Scientist: This site on an SMI1/KNR4 family protein mixes acidic side chains, small polar residues and exposed aromatic rings. How can an antibody cover the rings while compensating the polar groups for the water they lose?

The target is: MSKINELWNKEKLPTKDGIYFANGESFSFLAEFYPYVFIKKGESFNLVDFLNKNPDCITTIDIFQKIKIQMGGTCLLGEGSHGSEGFIAYISSDEKLNWVIYFEESNPFINAIELPDKFLEVESSANYRIILDLKNPINIVSIKGIEM

The starting Fv is: VH: EVQLQESGPSLVKPSQTLSLTCSVTGDSIKHGQWSWIRKFPGNKLEYMGYIKRSGRKIYHPSLKSRISITRDTSKNQYYLQLNSVTTEDTATYYCARFANGYWGQGTSVTVSS VL: DIVLTQSPATLSVTPGDSVSLSCRASQSVSYNLHWYQQKSHESPRLLIKYVSRSLSGIPSRFSGSGSGTDFTLSINSVETEDFGMYFCQQFSSGSVTFGGGTKLEIK

This is the structural model for those sequences.
């Protein structure tokens, strides 16, 4: 069982901006959320090594929404326990975690709308939206809302 | 369970510096955002500022010239300093973990000669 | 700076009455609007986060609604333990502010 699965089963996530795959791969995000939203894929990293150096970098999650995806699986959206945090998780049809995205300062993700071709538009409580390709979630497709 | 406890003087003279400590148990202050809030006589709440995970501080504009929020992660404590106090700084002071509802019990501070 | 205006300032009711407390923001805060209760000699207690999400242990008679600039806290059938101060709070646009409060008191 990968480290992210161990944390997820305890309703916990690491507090490093990124995407965590159930197979144990992890990639950082470079992200800012104020005054403008900017998200860029960062480098891969080893989650176990990160937590060994930063054992306190863990948050407890609160799930705000569960969205059943018409083409299969479920997205979970919510916050962490430290404020301003947000996460998006994808659970496959067999009820196993596929991946989870975490941001320290995104604010919670509170709603989502399924778009054609397994895309998902996800709304932050801070009045912006991101568009995810559920087939390739590491590449954030677009960001709407926070600009003038 | 996360618990926050304020400590410091209950009486401070005008022009002095008010210094308060928040001791946190059940969570690490290295994560999240940690704030100071005060309640004036008359039940008005003012969000004074907070310290982010990065150590960056965000202060209420009216206090920016005289407020300092700092932390000591090895003690799991964070601190408020408010310089040049006047009687208008008389309030109950709370520490809190940002937006998820964990507040200390509050400490009453009177500024008087 | 985002101003939150709460109305009424004081609301006098008899237990059993249903009431609505208003919070209006000077500009949109989207869903970043939260409600606190503060009873005498106690710390503020978070009741509702993100407009309508009740915390665990909050009685079902409390509910929140609204979006953008206009928000409401509703209390269905006020009980004697509900008397006290109610504050709204926002943390959108890089700021955190509280409303001026509504005092809920016995008639």
């Amino acid at each position: 069982m990968s480290k992210i699965n161990e944390l997820w089963n305890k309703e916990k996530l690491p507090t490093k901006d990124g995407i965590y795959f159930a197979n144990g791969e992890s990639f950082s995000f470079l992200a800012e959320f104020y005054p403008y939203v900017f998200i860029k894929k960062g480098e891969s990293f080893n989650l176990v090594d990160f937590l060994n150096k930063n054992p306190d970098c863990i948050t407890t999650i609160d799930i705000f929404q569960k969205i059943k995806i018409q083409m299969g699986g479920t997205c979970l959206l919510g916050e962490g326990s430290h404020g301003s945090e947000g996460f998006i998780a994808y659970i496959s049809s067999d009820e196993k975690l596929n991946w989870v995205i975490y941001f320290e300062e995104s604010n919670p993700f509170i709603n989502a709308i399924e778009l054609p071709d397994k895309f998902l538009e996800v709304e932050s409580s801070a009045n912006y939206r991101i568009i995810l390709d559920l087939k390739n979630p590491i590449n954030i497709v677009s960001i709407k809302g926070i600009e003038m | 369970e996360v618990q926050l406890q304020e400590s410091g003087p209950s009486l401070v003279k005008p022009s002095q510096t008010l210094s308060l400590t928040c001791s946190v148990t059940g969570d690490s202050i290295k994560h999240g955002q940690w704030s100071w809030i005060r309640k004036f006589p008359g039940n008005k709440l003012e969000y004074m500022g907070y310290i982010k995970r990065s150590g960056r501080k965000i202060y209420h504009p009216s206090l920016k010239s005289r407020i300092s929020i700092t932390r000591d992660t090895s003690k799991n404590q964070y601190y408020l300093q408010l310089n040049s106090v006047t009687t208008e700084d008389t309030a109950t002071y709370y520490c809190a973990r940002f937006a998820n509802g964990y507040w200390g019990q509050g400490t009453s501070v009177t500024v008087s000669s | 700076d985002i101003v939150l205006t709460q109305s009424p300032a004081t609301l006098s009711v008899t237990p059993g009455d249903s009431v609505s407390l208003s919070c209006r923001a000077s500009q949109s805060v989207s869903y970043n609007l939260h409600w606190y209760q503060q009873k005498s000699h106690e710390s503020p207690r978070l009741l509702i986060k993100y407009v309508s999400r009740s915390l665990s242990g909050i009685p079902s008679r409390f509910s929140g609604s609204g979006s953008g600039t206009d928000f409401t806290l509703s209390i269905n059938s006020v009980e004697t333990e509900d008397f006290g101060m109610y504050f709204c709070q926002q943390f959108s646009s890089g700021s955190v502010t509280f409303g001026g409060g509504t005092k809920l008191e016995i008639k």

Colleague: Every structure and outcome here is a computed prediction, with no assay behind it. H: and L: mark the antibody's heavy and light chains, and target residues have no prefix. Numbering is sequential along each chain. Each mutant is made from the best design so far, the reference, and compared with it.

Scientist: What does L:V29N do in CDR-L1?

Colleague: Predicted affinity decreases sharply. The valine only grazes S125, and the mutant cannot be placed reliably on the target. Perhaps valine supports the loop in a way that a polar amide cannot.

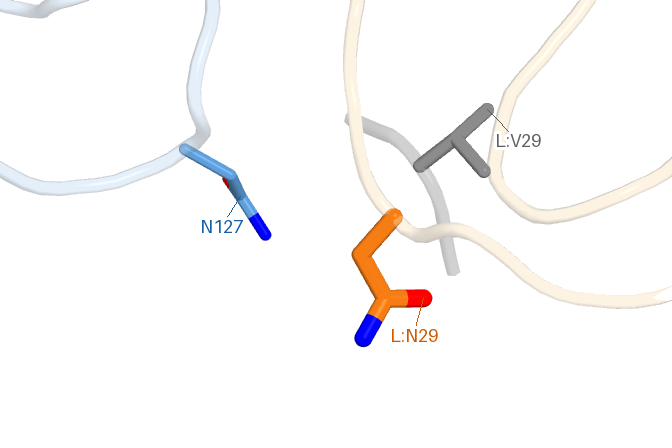
L:V29N near N127, with the old side chain gray, the new one orange and target residues blue. Each close-up shows one of several predicted models, with close polar atoms joined by dashes; the text goes by what most predictions agree on, which may be fewer bonds.

Scientist: And L:Y31D/L:S93T, in CDR-L1 and CDR-L3?

Colleague: Predicted binding is far weaker. In the reference, L:Y31 rests against I110 and L:S93 brushes Y34, but the mutant's placement is uncertain. Putting a carboxylate beside nonpolar I110 may be costly, though neither edit is isolated.

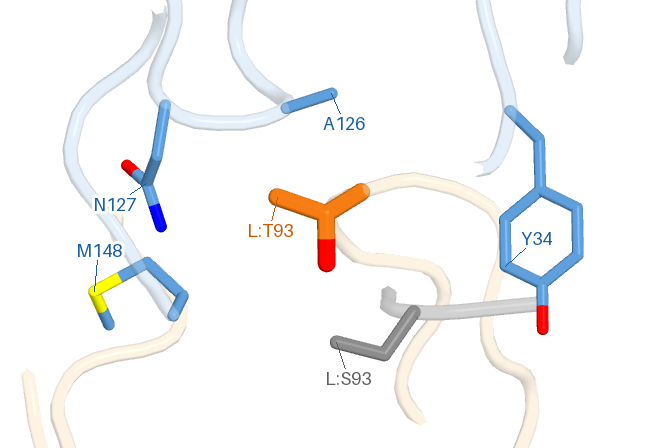
L:S93T with Y34, A126, N127 and M148.

Scientist: What about L:R53K in CDR-L2?

Colleague: The modelled interaction gets weaker. Arginine lies against F64 and hydrogen-bonds to its backbone, while lysine gives no dependable pose. Both are positive, so the flat guanidinium group probably offers something beyond charge.

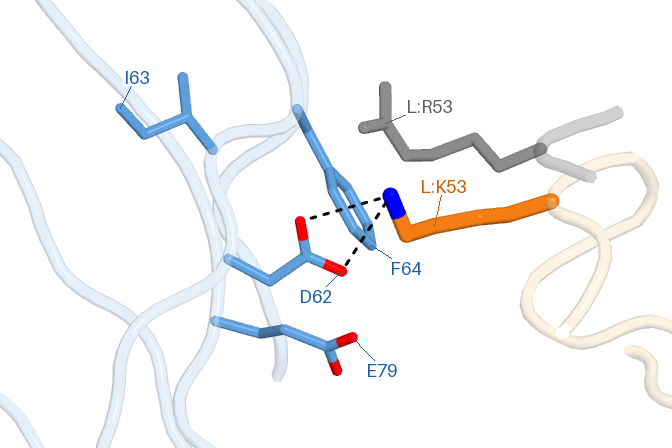
L:R53K with D62, I63, F64 and E79.

Scientist: How does L:S30D/L:Y50H fare, across CDR-L1 and CDR-L2?

Colleague: It is expected to be a much weaker binder, with no clear binding geometry. L:S30 normally touches N127, while L:Y50 covers F64, P108 and S125 and hydrogen-bonds to E79. The smaller ring, the added charge or both could be responsible.

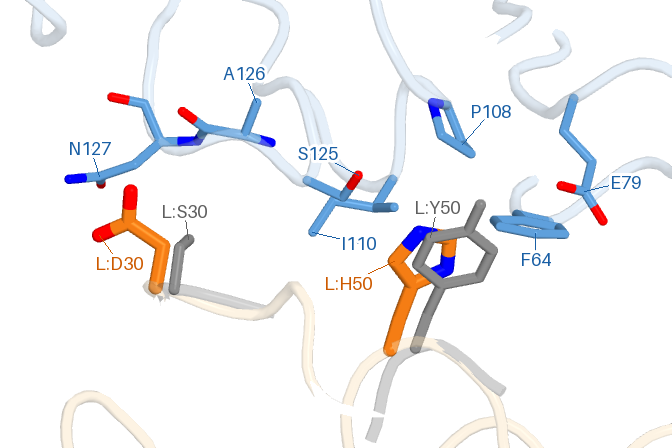
L:S30D/L:Y50H laid onto the reference pose, with F64, E79, P108, S125 and N127.

Scientist: In CDR-H2, what happens with H:K52N?

Colleague: It is predicted to be very damaging. Lysine lies along E105 and forms a salt bridge with it. The mutant has no trustworthy pose, but asparagine lacks both the reach and the charge for that arrangement.

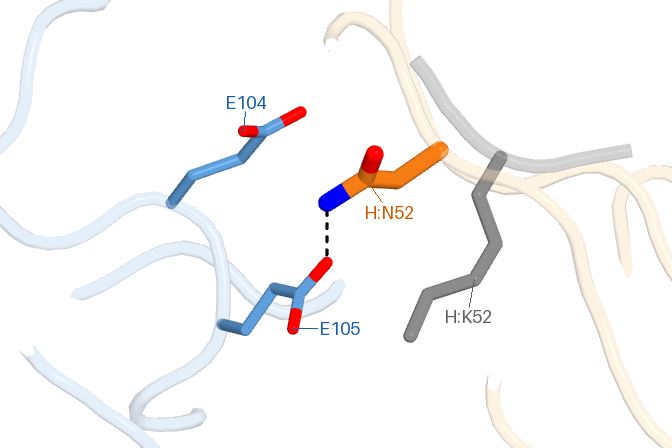
H:K52N beside E104 and E105.

Scientist: And H:K52S?

Colleague: Predicted affinity again decreases greatly, and the pose is unresolved. Short polar side chains seem unable to replace lysine against E105.

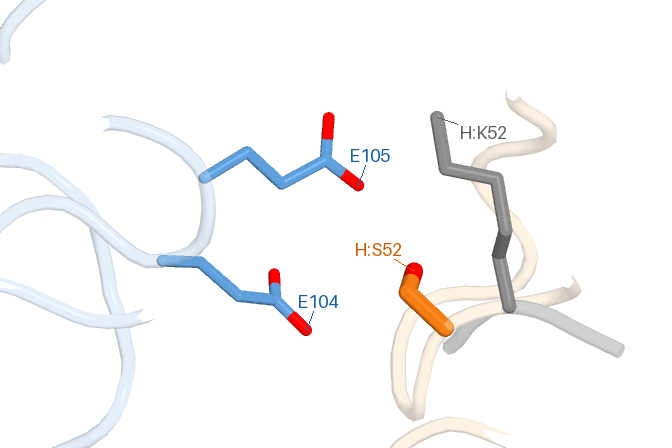
H:K52S beside E104 and E105.

Scientist: What about H:A99F/L:S92I/L:S93P, in the two CDR3 loops?

Colleague: Predicted affinity increases, and this becomes the reference. H:A99 and L:S92 have no lasting target contacts, whereas H:F99 skims G83, S84 and N107, and L:I92 meets M148. L:P93 turns a faint touch on Y34 into packing against Y34 and A126. Elsewhere, H:I58 gains contact with Y34, and L:K49 loses its salt bridge to D62. Added nonpolar contact plausibly explains the gain, but no single edit can take the credit.

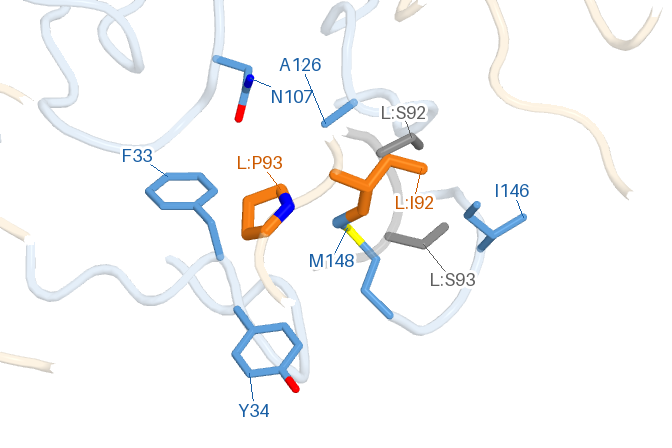
L:S92I/L:S93P with F33, Y34, A126 and M148, the old binder laid onto the new pose.

Scientist: Back in CDR-L1, what does L:S28G do?

Colleague: It is predicted to be tolerated, with binding about unchanged. Either residue only brushes N127, so the hydroxyl seems to add little here. The L:K49 bridge to D62 returns, but the edit is not kept.

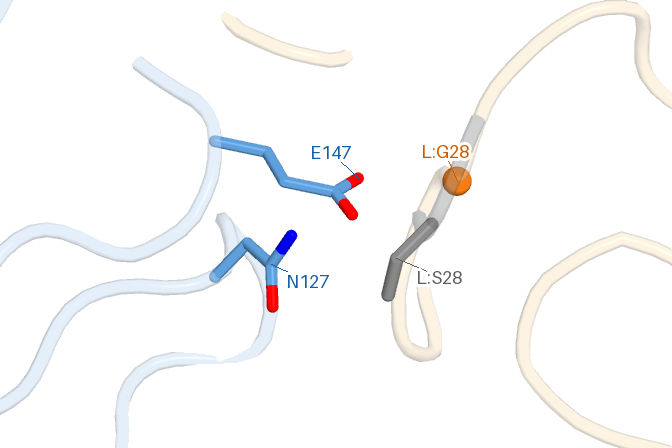
L:S28G near N127 and E147.

Scientist: And H:D27L/H:Q33T/L:Y50I, in CDR-H1 and CDR-L2?

Colleague: The modelled interaction gets much weaker. H:L27 loses the aspartate's faint contact with H82. H:Q33 sits against S84, whereas threonine only grazes S84 and H82. L:I50 keeps F64 and reaches I110 but gives up P108 and S125. A salt bridge from H:R56 to E32 also disappears. The shorter replacements may fit less well, though their effects cannot be separated.

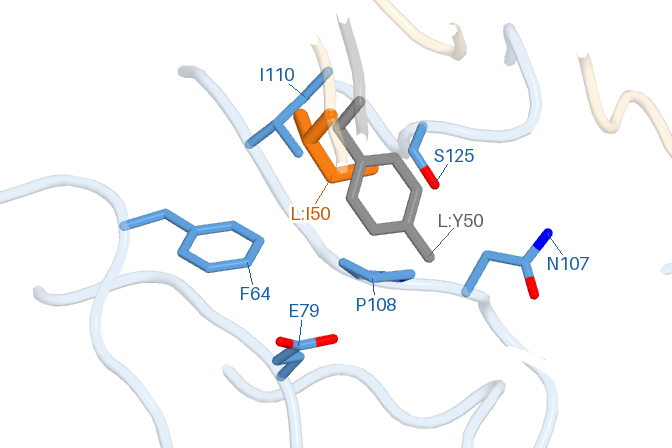
L:Y50I with F64, E79, P108, I110 and S125.

Scientist: What follows from H:G32D in CDR-H1?

Colleague: Predicted binding is far weaker. A light touch on H82 becomes one on S81, and the antibody shifts. L:N32 and L:Y50 gain hydrogen bonds to S125 and E79, but H:H31 loses its packing against H82, H:K52 its packing against E105, and H:R56 its bridge to E32. The loop may need glycine's small size or backbone freedom.

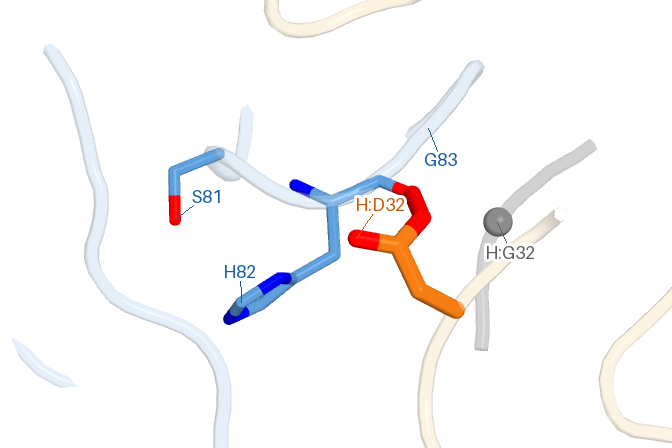
H:G32D beside S81, H82 and G83.

Scientist: How about H:K52L/L:N32D, in CDR-H2 and CDR-L1?

Colleague: This is expected to be a stronger binder, and both edits enter the reference. Leucine stays against E105 without the salt bridge. L:D32 settles against S125, which asparagine only skims. The L:F91 backbone gains a hydrogen bond to N107, and L:P93 trades packing against Y34 for N107. Leucine may mimic lysine's hydrocarbon stem better than asparagine or serine can, although L:N32D could also be masking a cost.

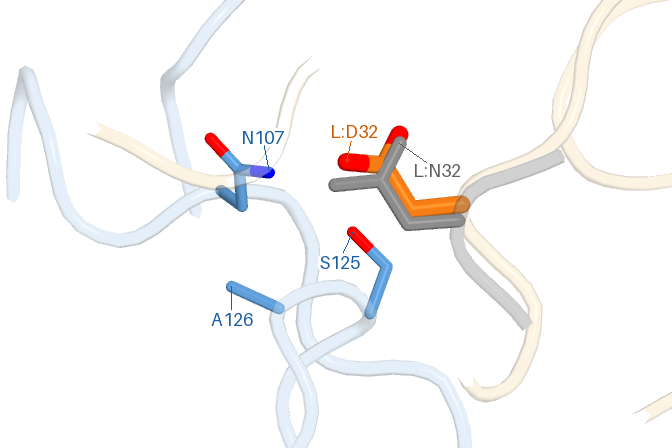
L:N32D with N107, S125 and A126.

Scientist: What does H:R97Y do in CDR-H3?

Colleague: Predicted affinity decreases. Tyrosine keeps a hydrogen bond to H82 and even adds packing, so the local contacts don't explain it. Losing positive charge near an acidic target may matter, as may the loss of L:I92's contact with M148.

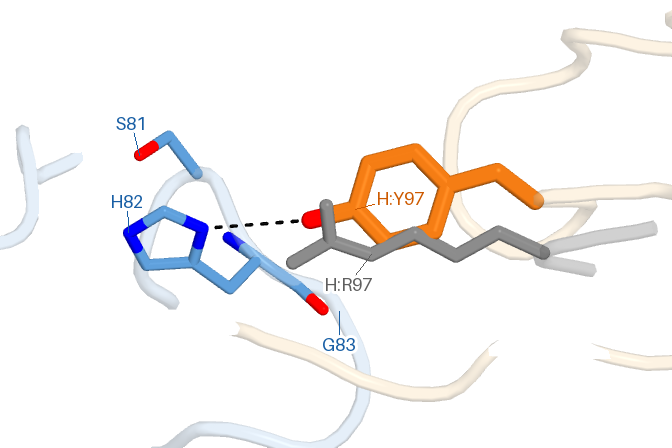
H:R97Y beside S81, H82 and G83.

Scientist: And L:S30G in CDR-L1?

Colleague: The modelled interaction gets stronger, making this the reference. Serine's hydrogen bond to E123 and packing against N127 give way to faint contacts with S125 and N127. However, L:Y31 now lies against S125 and forms a backbone-to-backbone hydrogen bond with it, and L:D32 hydrogen-bonds to S125 too. Glycine probably lets its neighbours fit the target loop more closely.

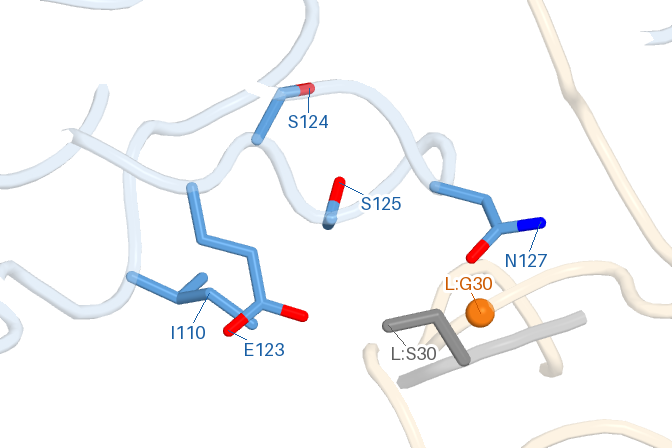
L:S30G with E123, S125 and N127.

Scientist: What about L:S28G/L:R53F, in CDR-L1 and CDR-L2?

Colleague: The pair is predicted to be very damaging. Phenylalanine still meets F64 but cannot hydrogen-bond to its backbone. In this reference L:S28 hydrogen-bonds to N127, and glycine loses that contact, so its earlier tolerance may no longer apply. Regaining the L:K49 bridge to D62 does not compensate.

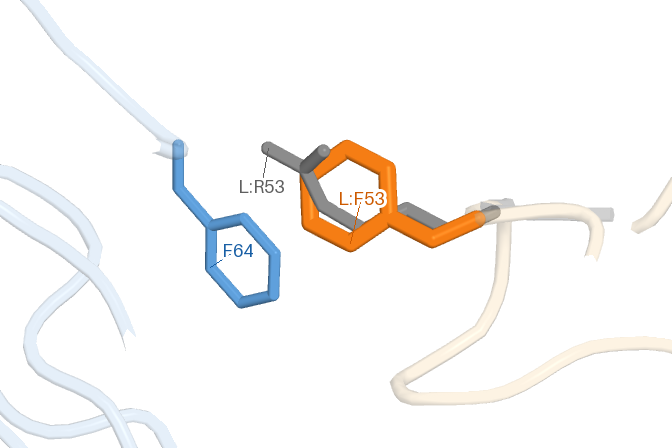
L:R53F beside F64.

Scientist: How does L:V29R fare in CDR-L1?

Colleague: Predicted affinity decreases steeply. Valine lightly touches S125 and N127, whereas arginine reaches M148. Meanwhile L:S28 loses its bond to N127, and L:D32 its packing against A126. Together with L:V29N, this suggests that valine holds the loop in shape.

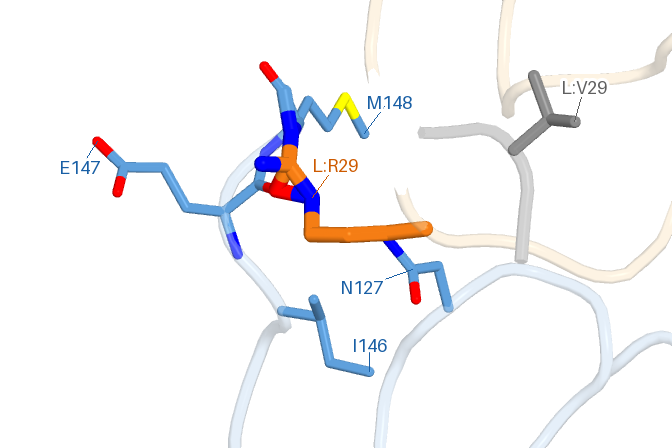
L:V29R with N127, I146, E147 and M148, the old binder laid onto the new pose.

Scientist: And H:R97G/L:R53F, in CDR-H3 and CDR-L2?

Colleague: It is expected to be a far weaker binder. H:R97 brushes S81 and H82, and L:R53 holds F64, but neither replacement keeps a stable contact. The H:R53 backbone gains a hydrogen bond to E104 and H:F98 meets G83, apparently too little to offset removing both arginines.

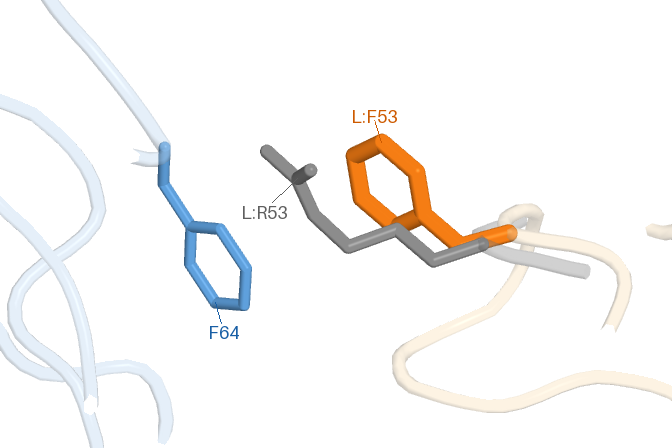
L:R53F with target residue F64.

Scientist: What does H:F98L do in CDR-H3?

Colleague: It is predicted to be advantageous and is kept. Neither residue steadily touches the target, but neighbouring H:F99 now rests against N107. The effect is probably indirect, with the smaller side chain letting the loop settle.

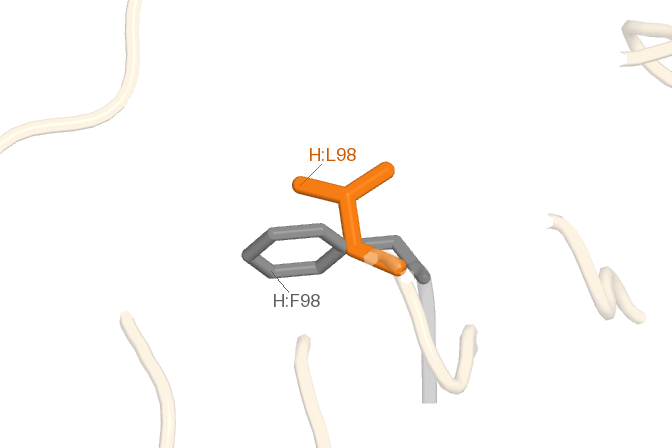
H:F98L, with no target residue close enough to draw.

Scientist: Which design is best overall?

Colleague: The one carrying H:K52L/H:F98L/H:A99F/L:S30G/L:N32D/L:S92I/L:S93P, whose predicted binding is far stronger than the starting Fv's, with a confidently modelled interface.

Its sequence is: VH: EVQLQESGPSLVKPSQTLSLTCSVTGDSIKHGQWSWIRKFPGNKLEYMGYILRSGRKIYHPSLKSRISITRDTSKNQYYLQLNSVTTEDTATYYCARLFNGYWGQGTSVTVSS VL: DIVLTQSPATLSVTPGDSVSLSCRASQSVGYDLHWYQQKSHESPRLLIKYVSRSLSGIPSRFSGSGSGTDFTLSINSVETEDFGMYFCQQFIPGSVTFGGGTKLEIK

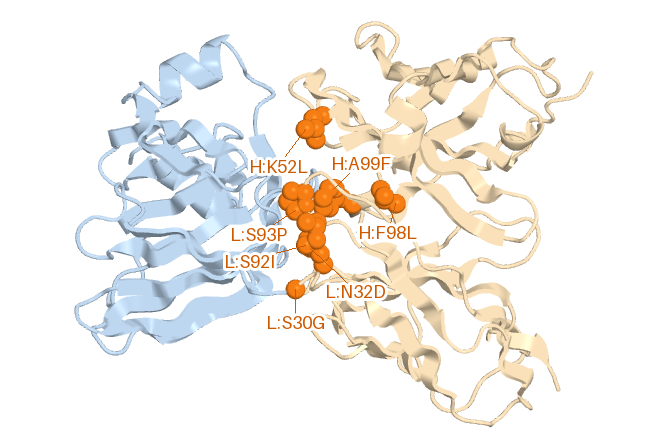
The final complex, with the target pale blue, the binder pale orange and changed side chains as orange spheres.

Scientist: So what does this target want from a binder?

Colleague: The predictions favor aromatic L:Y50 over F64 and P108, aromatic L:Y31 against I110, and arginine at L:53 beside F64. They also favor nonpolar CDR3 residues as a group: H:F99 against G83, S84 and N107, L:I92 against A126, and L:P93 against F33, N107 and A126.

The polar loops take hydrogen bonds. Glycine at L:30 appears to help L:Y31 and L:D32 bond to S125, while L:S28 bonds to N127, and H:N100, H:R97 and H:Q33 to S81, H82 and S84 respectively. Basic H:K30, H:R53 and L:K49 pair with D56, E104 and E79, though E105 accepts leucine at H:52, at least alongside L:D32.

Behind these contacts, the predictions favor keeping L:V29, H:G32 and H:L98. They argue against short polar residues at H:52, polar or charged replacements at L:29, aspartate at H:32, and giving up the arginines at H:97 and L:53.